Biochemist: The target is the B5 domain of the phenylalanine--tRNA ligase beta subunit from Syntrophus aciditrophicus, and the binder is an antibody Fv.
Target sequence: ETVGEIHLRCRKVNSLLGTNIPAAEMADILRGLGMEVTAKEGTVEEYRIKPPSFRVDIGREIDLVEEIARIHGYDNIPV
Starting binder, heavy (H:) then light (L:) chain, each numbered sequentially: VH: EVQLQESGPGLVKPSQSLSLTCTVTGYSSTRLIRDNWLRQLPGNKLEWMGYILSDKVPIYNPSLKRRISITRDTSKNQFFLQLNSVTTEDTATYYCARSRLSEKSGMSYWGQGTSVTVSS VL: DIQMTQTTSSLSASLGDRVTISCRASQDISNWVNWYQQKPDGTVKLLIYYASNLHSGVPSRFSGSGSGTDYSLTISNLDQDDIATYFCQQNFNYPFTFGGGTKLEIK

Co-folded model of the target and the binder:
Amino acid sequence: ETVGEIHLRCRKVNSLLGTNIPAAEMADILRGLGMEVTAKEGTVEEYRIKPPSFRVDIGREIDLVEEIARIHGYDNIPV
Amino acid sequence: EVQLQESGPGLVKPSQSLSLTCTVTGYSSTRLIRDNWLRQLPGNKLEWMGYILSDKVPIYNPSLKRRISITRDTSKNQFFLQLNSVTTEDTATYYCARSRLSEKSGMSYWGQGTSVTVSS
Amino acid sequence: DIQMTQTTSSLSASLGDRVTISCRASQDISNWVNWYQQKPDGTVKLLIYYASNLHSGVPSRFSGSGSGTDYSLTISNLDQDDIATYFCQQNFNYPFTFGGGTKLEIK
Repeated sequence: ETVGEIHLRCRKVNSLLGTNIPAAEMADILRGLGMEVTAKEGTVEEYRIKPPSFRVDIGREIDLVEEIARIHGYDNIPV
Repeated sequence: EVQLQESGPGLVKPSQSLSLTCTVTGYSSTRLIRDNWLRQLPGNKLEWMGYILSDKVPIYNPSLKRRISITRDTSKNQFFLQLNSVTTEDTATYYCARSRLSEKSGMSYWGQGTSVTVSS
Repeated sequence: DIQMTQTTSSLSASLGDRVTISCRASQDISNWVNWYQQKPDGTVKLLIYYASNLHSGVPSRFSGSGSGTDYSLTISNLDQDDIATYFCQQNFNYPFTFGGGTKLEIK
């Protein structure tokens, strides 16, 4: 585990939010926010996330849950 | 200055639903906030019940997940707690509190608390 | 769930004293701990966030320290206005949890 890296459990995200967001979509959301996303070897739907250094507000998994929730909600707003 | 105030009935009968309102007054940006409900049970036991994000997404304490609902009415600057199927174990002082998604902050605004008794 | 333990439930001290209130987490919480003051009338205020940052408007005689699992709140130059119960709270992971509180009395 490296400094500044956050372990993201995609199944936990869905459990907390009451959603069925695909893990790949979560990764795409976070990459779109400038984060490094690496699949955790030997796991299912878990990533290692390194946020950009200027995002001092992101230091724990719950910060990622909130970012995913925010972006996913915007993507589902009717046009 | 942001101020929060809880309101609702102080007495609820077992098996009924507890409904509380938190009214937010004063100037405040509603961008990037968390609006929390908490309660203090007998013996100084503070329990975080859940919060609702500015975009109306709630996140609940798993211990209450089957019974709790938190919602927001942004037009009235209010957010709400509903706790279903209450028992005497739900007797507590209930607080609303706001935190901002600023750097690493805690709950910086608290209501005064409202006492709720669950009794027949 | 992350358990927060304040082993001292009650503390008595004199005006002008320095007191330290301890809080232990059941796992490493990486400084994601906040300290709150609850006055006898039930009013709650944030004192310290992220282990050591003083919240706006809080007197500088309050300070926070610690790392890993062990955290402390220190109150210097104890004042009558400090009669309260002090709670630590972790916001590292859901559900957020509080310590049992430490009630401070002035003798």

Structural biologist: The structures, and every effect on binding we discuss, are computed by scoring predicted interfaces; nothing here is measured.

Biochemist: Trial 1 pairs H:R34S with H:L53Y. H:Arg34, in CDR-H1, forms a salt bridge with the target's Glu66 and sits near the like-charged Arg60. H:Leu53, in CDR-H2, rests against Glu66. What happens?

Structural biologist: The pair is predicted to weaken binding severely, so the parent stays as it was. The model can't place the variant reliably, so new contacts can't be read. Serine carries no charge, so losing the salt bridge probably matters, but the share due to H:L53Y is unknown.

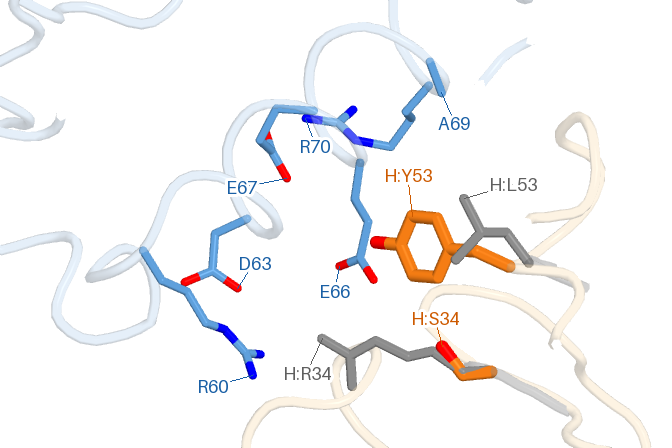
H:R34S and H:L53Y in orange over the old side chains in gray, with the variant laid onto the earlier design's pose and the target's Arg60, Asp63, Glu66, Glu67, Ala69 and Arg70 in blue. The close-ups each come from a single predicted structure, whose polar contacts are dashed; a bond that most other predictions lack is treated as absent in the text.

Biochemist: Trial 2 combines H:R34P with L:W32L. The same arginine is replaced, along with L:Trp32 of CDR-L1, which covers the target's Gly59 and Arg60.

Structural biologist: Again the complex is predicted to be strongly destabilized, and the parent is kept. No dependable placement emerges here either. Proline can't supply arginine's charge and leucine lacks tryptophan's aromatic ring; either loss could contribute, and the trial doesn't separate them.

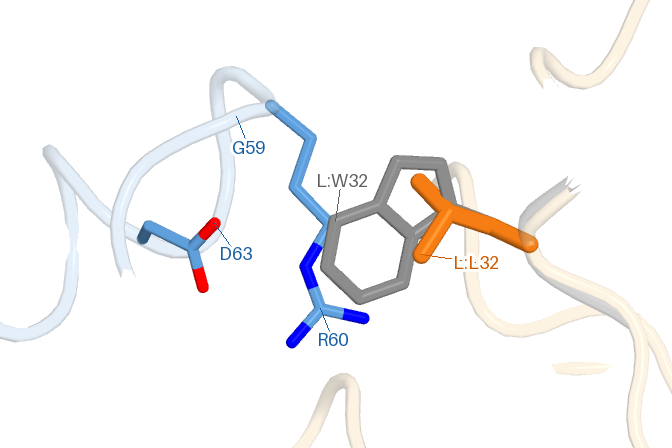
L:W32L, with the variant laid onto the earlier design's pose, near the target's Gly59, Arg60 and Asp63.

Biochemist: In trial 3, L:W32Y keeps an aromatic ring at that position, and L:N91S changes a CDR-L3 residue whose backbone hydrogen-bonds to the target's Arg60.

Structural biologist: This pair, too, is predicted to weaken binding by a wide margin. The parent is unchanged. With the variant's position uncertain, there are no contacts to explain the loss, and neither substitution can be singled out.

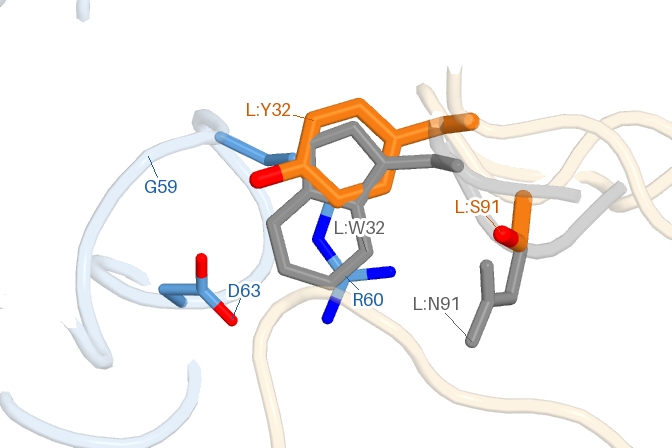
L:W32Y and L:N91S near the target's Gly59, Arg60 and Asp63.

Biochemist: Trial 4 is a single substitution, H:L101Q, in CDR-H3. H:Leu101 only grazes the target's Glu66.

Structural biologist: It is predicted to strengthen binding, so H:Gln101 is carried forward in a new parent. The glutamine hydrogen-bonds to Glu66, and H:Lys56 comes to rest on the target's Tyr74. A plausible reason is that a polar side chain suits a carboxylate better than leucine does.

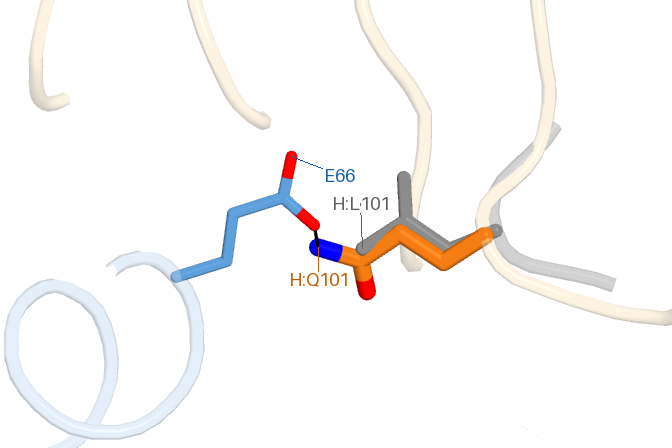
H:L101Q beside the target's Glu66.

Biochemist: Trial 5 brings two tyrosines into CDR-L3, L:N93Y and L:F96Y. L:Asn93 has slight contact with the target's Arg9, Glu61 and Ile62, while L:Phe96 sits against Ile62.

Structural biologist: The complex is predicted to be strongly destabilized, and the parent holds. Yet L:Tyr93 lies against Arg9 and Glu61, and L:Tyr96 still meets Ile62. On the heavy chain, H:Lys56 leaves Tyr74 and H:Val57 leaves Ala69. Those losses may contribute, but they don't show which tyrosine is at fault.

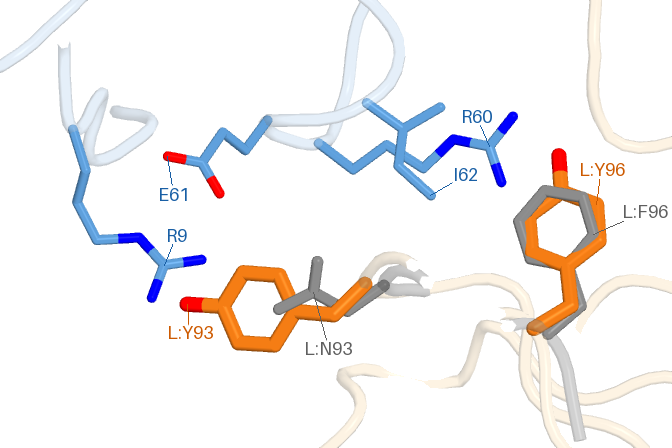
L:N93Y and L:F96Y near the target's Arg9, Arg60, Glu61 and Ile62.

Biochemist: Trial 6 joins H:V57I, in CDR-H2, to L:Y94F, in CDR-L3. H:Val57 touches the target's Ala69, and L:Tyr94 lies over Leu16 and Ile62.

Structural biologist: Together they are predicted to strengthen binding, and both enter the new parent. H:Ile57 reaches Arg70 as well as Ala69, and L:Phe94 adds Val65 to its old neighbors. The whole pose shifts: H:Ile59 now meets Leu16, while H:Lys56 loses Tyr74. Both new side chains are more hydrophobic, which probably suits these surfaces, but the gain belongs to the pair.

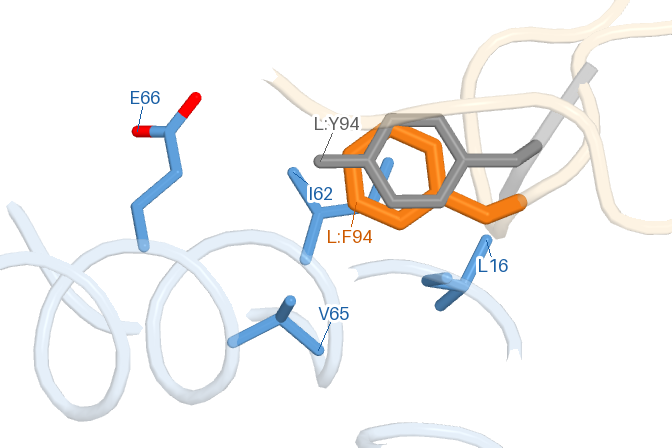
L:Y94F near the target's Leu16, Ile62, Val65 and Glu66.

Biochemist: Trial 7 tests H:I59W, also in CDR-H2. In the parent, H:Ile59 nestles against the target's Leu16, Leu17 and Glu66.

Structural biologist: This one is predicted to weaken binding greatly, leaving the parent in place. H:Trp59 gains Val65 and Ala69 but gives up Leu16, and H:Tyr60 loses its backbone hydrogen bond with Leu16. Tryptophan's bulk may be too much for this site; more neighbors do not mean a better predicted fit.

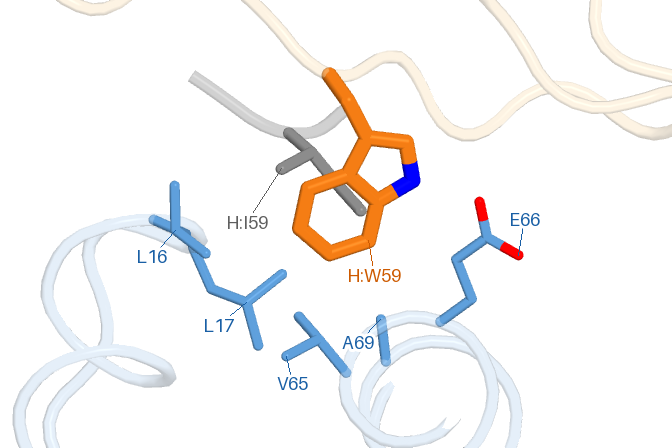
H:I59W near the target's Leu16, Leu17, Val65, Glu66 and Ala69.

Biochemist: In trial 8, H:L53D accompanies L:W32Y. H:Leu53 still rests on the target's Glu66, and L:Trp32 now covers only Arg60.

Structural biologist: A large destabilization is predicted, so neither substitution is kept. H:Asp53 has no lasting contact with the target, whereas L:Tyr32 stays on Arg60. An aspartate near Glu66 would place two negative charges close together, a likely penalty, though the pair alone doesn't apportion the loss.

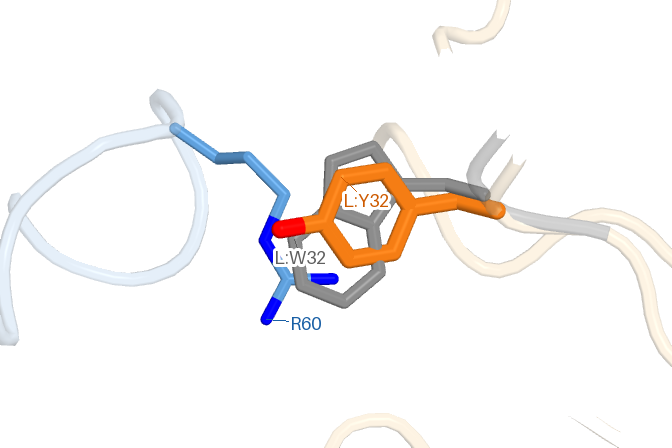
L:W32Y, from the pair with H:L53D, beside the target's Arg60.

Biochemist: Trial 9 makes L:W32Y alone, on the same parent, where L:Trp32 lies against the target's Arg60.

Structural biologist: Binding is predicted to weaken, clearly but less than in the previous trial, and the parent stays. L:Tyr32 keeps its place on Arg60, and the backbone of H:Glu103 even gains a hydrogen bond to it. The contacts don't explain the drop; tryptophan's larger aromatic surface is one possible reason. The comparison also suggests that H:L53D adds harm of its own.

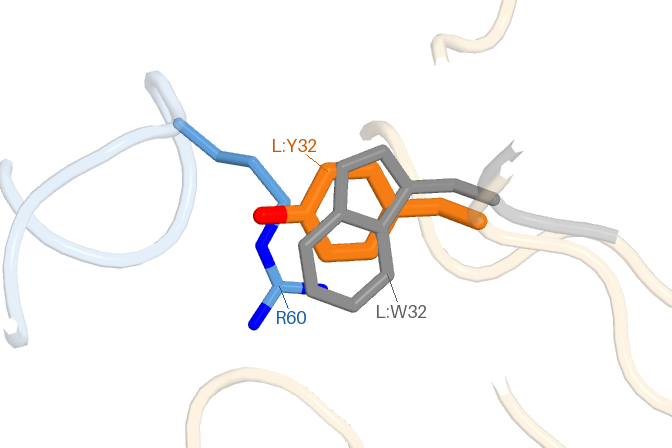
L:W32Y as a single substitution beside the target's Arg60.

Biochemist: Trial 10 combines H:Q101N with L:N91A. In this parent, H:Gln101 only skims the target's Glu66 and Arg70, and L:Asn91 bonds to Arg60 through its backbone.

Structural biologist: Predicted binding is essentially unchanged, and the parent is retained. H:Asn101 makes no steady contact, but L:Ala91 preserves the backbone hydrogen bond, and H:Ser105 gains one to Arg60. Since alanine still has that backbone, the asparagine side chain may be dispensable, although opposing effects within the pair can't be excluded.

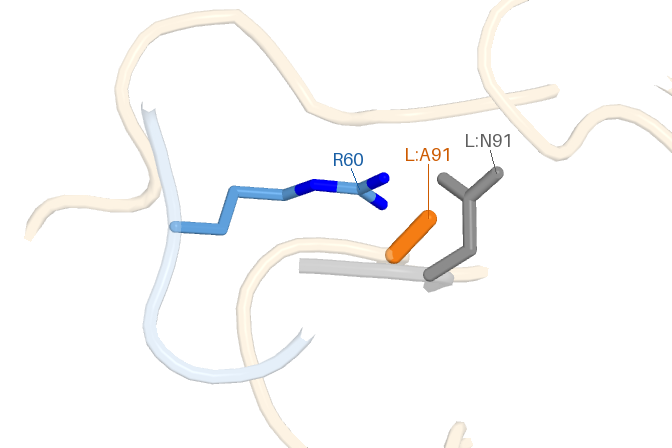
L:N91A, from the pair with H:Q101N, beside the target's Arg60.

Biochemist: Trial 11 trims two CDR-H2 isoleucines, H:I57V and H:I59V. The first touches the target's Ala69 and Arg70; the second touches Leu16, Leu17 and Glu66.

Structural biologist: The complex is predicted to be far less stable, so the isoleucines remain in the parent. H:Val57 has only a faint contact with Ala69, and H:Val59 keeps Leu16 alone. Valine is smaller than isoleucine, so lost hydrophobic contact is the likely reason, shared between the two positions.

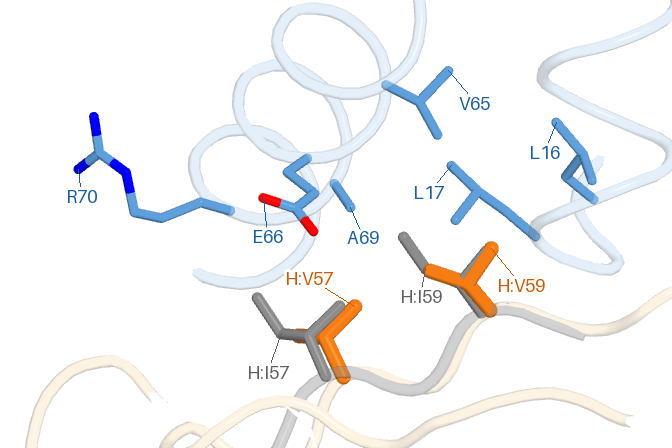
H:I57V and H:I59V near the target's Leu16, Leu17, Val65, Glu66, Ala69 and Arg70.

Biochemist: Trial 12 isolates position 57 with H:I57P, replacing the isoleucine that touches the target's Ala69 and Arg70.

Structural biologist: That single substitution is predicted to weaken binding severely, and the parent stands. H:Pro57 still touches Ala69 and trades Arg70 for Tyr74, while H:Lys56 gains a salt bridge with Glu67. The contact list offers no clear cause. Proline's rigid backbone may disturb the loop, but that is only an inference.

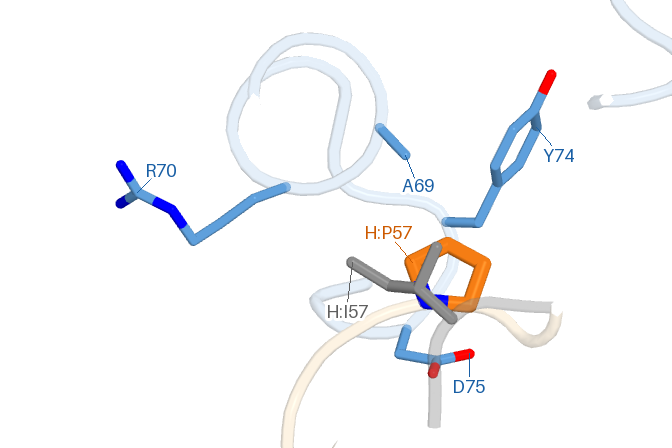
H:I57P near the target's Ala69, Arg70, Tyr74 and Asp75.

Biochemist: Trial 13 puts H:I59P together with L:F92Q. H:Ile59 meets the target's Leu16, Leu17 and Glu66, and L:Phe92, in CDR-L3, lies against Arg60.

Structural biologist: Here the prediction is a large loss of binding, with no change of parent. H:Pro59 retains only traces of contact with Leu16 and Leu17, and L:Gln92 only traces with Arg60 and Ile62. Both positions lose hydrophobic surface, which probably hurts, but their shares can't be separated.

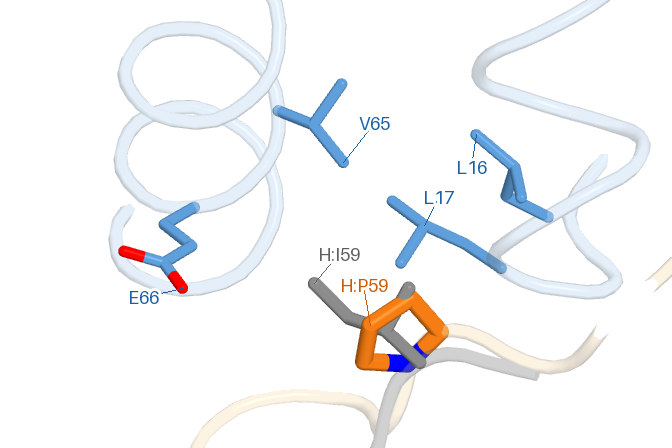
H:I59P near the target's Leu16, Leu17, Val65 and Glu66.

Biochemist: Trial 14 changes the residue between those two isoleucines, H:P58A. H:Pro58 has only marginal contact with the target's Leu17.

Structural biologist: The prediction hardly moves, and the parent is kept. H:Ala58 has the same marginal contact, consistent with a side chain that contributes little.

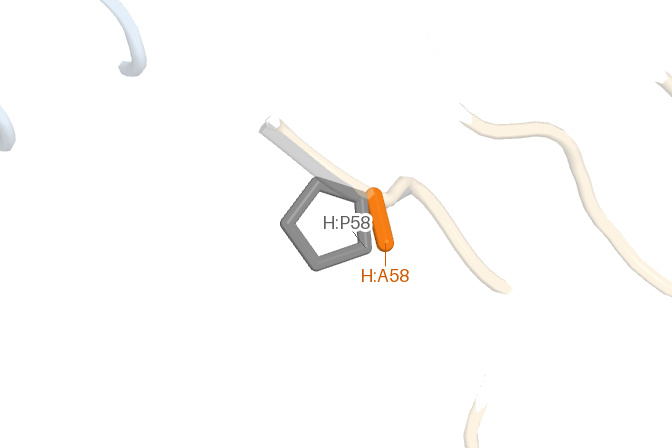
H:P58A, with no target residue close enough to be drawn.

Biochemist: Trial 15 pairs L:W32Y with L:F94T. L:Trp32 lies on the target's Arg60, and L:Phe94 covers Leu16, Ile62 and Val65.

Structural biologist: The pair is predicted to destabilize the complex strongly, so the parent persists. L:Thr94 keeps Ile62 and gains a backbone hydrogen bond to Lys12, but loses Leu16 and Val65. L:Tyr32 remains on Arg60. The loss exceeds that of L:W32Y alone, suggesting that L:F94T adds to it, probably because threonine is smaller and less hydrophobic.

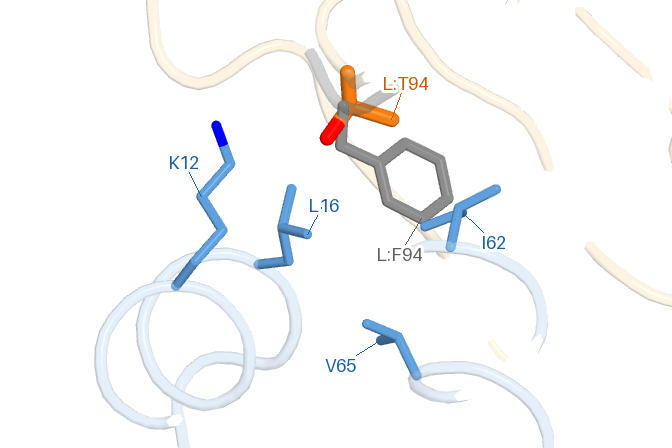
L:F94T, from the pair with L:W32Y, near the target's Lys12, Leu16, Ile62 and Val65.

Biochemist: Trial 16 takes position 94 by itself, with L:F94N. The phenylalanine's neighbors are again the target's Leu16, Ile62 and Val65.

Structural biologist: It is predicted to weaken binding, plainly though not drastically, and the parent is unchanged. L:Asn94 touches only Leu16. The pose shifts, giving H:Arg34 a salt bridge with Asp63 but costing H:Ile59 its contact with Leu17. A polar side chain is probably a poor match for this hydrophobic patch.

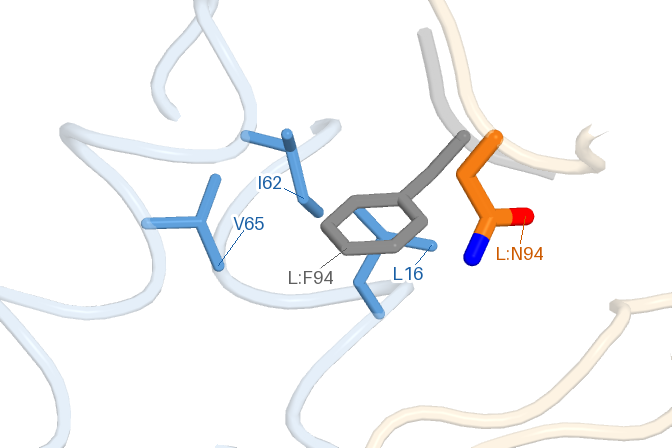
L:F94N near the target's Leu16, Ile62 and Val65.

Biochemist: Trial 17 turns to the neighboring residue with L:N93D. L:Asn93 hydrogen-bonds to the target's Glu61.

Structural biologist: This substitution is predicted to strengthen binding, and L:Asp93 joins the parent. It forms salt bridges with Arg9 and Lys12, despite sitting near the like-charged Glu61. H:Arg34 also gains a salt bridge with Asp63, while H:Tyr60 loses its backbone hydrogen bond with Leu16. Attraction to two basic residues probably outweighs the repulsion from one acidic one.

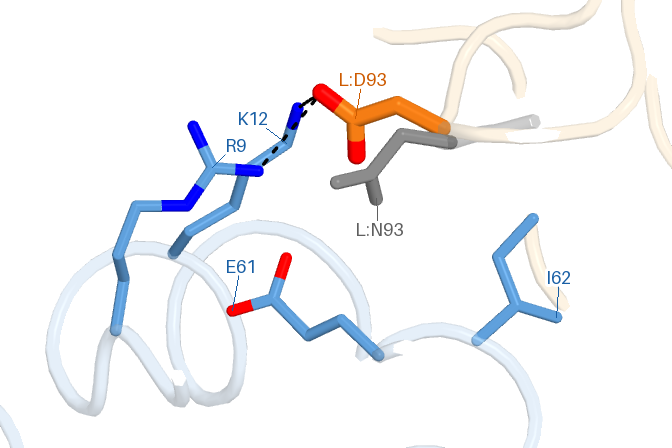
L:N93D near the target's Arg9, Lys12, Glu61 and Ile62.

Biochemist: Which design ends up best overall?

Structural biologist: The last parent, carrying H:V57I, H:L101Q, L:N93D and L:Y94F. It is predicted to bind far more strongly than the start.
Final binder, heavy then light chain: VH: EVQLQESGPGLVKPSQSLSLTCTVTGYSSTRLIRDNWLRQLPGNKLEWMGYILSDKIPIYNPSLKRRISITRDTSKNQFFLQLNSVTTEDTATYYCARSRQSEKSGMSYWGQGTSVTVSS VL: DIQMTQTTSSLSASLGDRVTISCRASQDISNWVNWYQQKPDGTVKLLIYYASNLHSGVPSRFSGSGSGTDYSLTISNLDQDDIATYFCQQNFDFPFTFGGGTKLEIK

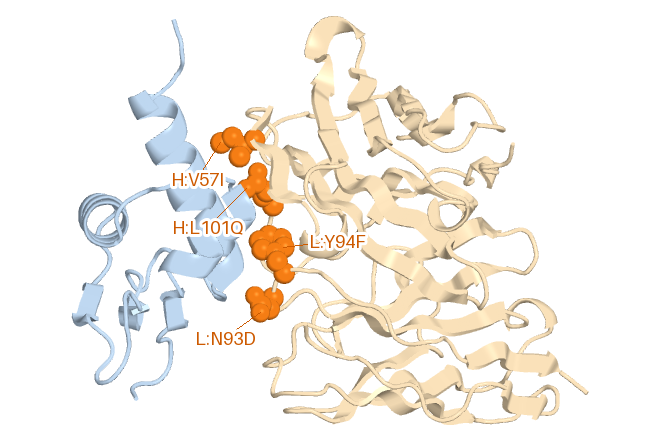
The whole final complex, target in pale blue and binder in pale orange, with the side chains that differ from the start as orange spheres.

Biochemist: What does this target want from a binder, then?

Structural biologist: The predictions favor matching its charges around a hydrophobic center. For the acidic Asp63 and Glu66, they favor a basic residue at H:34, where arginine bridges both in the final model. Serine and proline there both fared badly, though always with a second substitution. Glutamine at H:101 helps beside Glu66. At L:93, aspartate suits Arg9 and Lys12.

Biochemist: And the hydrophobic center?

Structural biologist: Isoleucine is favored at H:57 and H:59, against Ala69 and Leu17. At H:59, tryptophan looks too large; valine at both positions looks too small, though only as a pair. Proline is costly at H:57, and perhaps at H:59. L:94 favors phenylalanine over Leu16 and Ile62, with asparagine worse and threonine probably so. Leucine at H:53 seems preferable to aspartate.

Biochemist: What about Arg60?

Structural biologist: Tryptophan at L:32 is favored over tyrosine, even though both reach Arg60. Phenylalanines at L:92 and L:96 look worth keeping, but each was changed only alongside another residue. The side chains at H:58 and perhaps L:91 appear more tolerant. What to avoid is acidic groups facing Glu66, polar or undersized residues in the hydrophobic center, and the assumption that more contacts mean stronger predicted binding.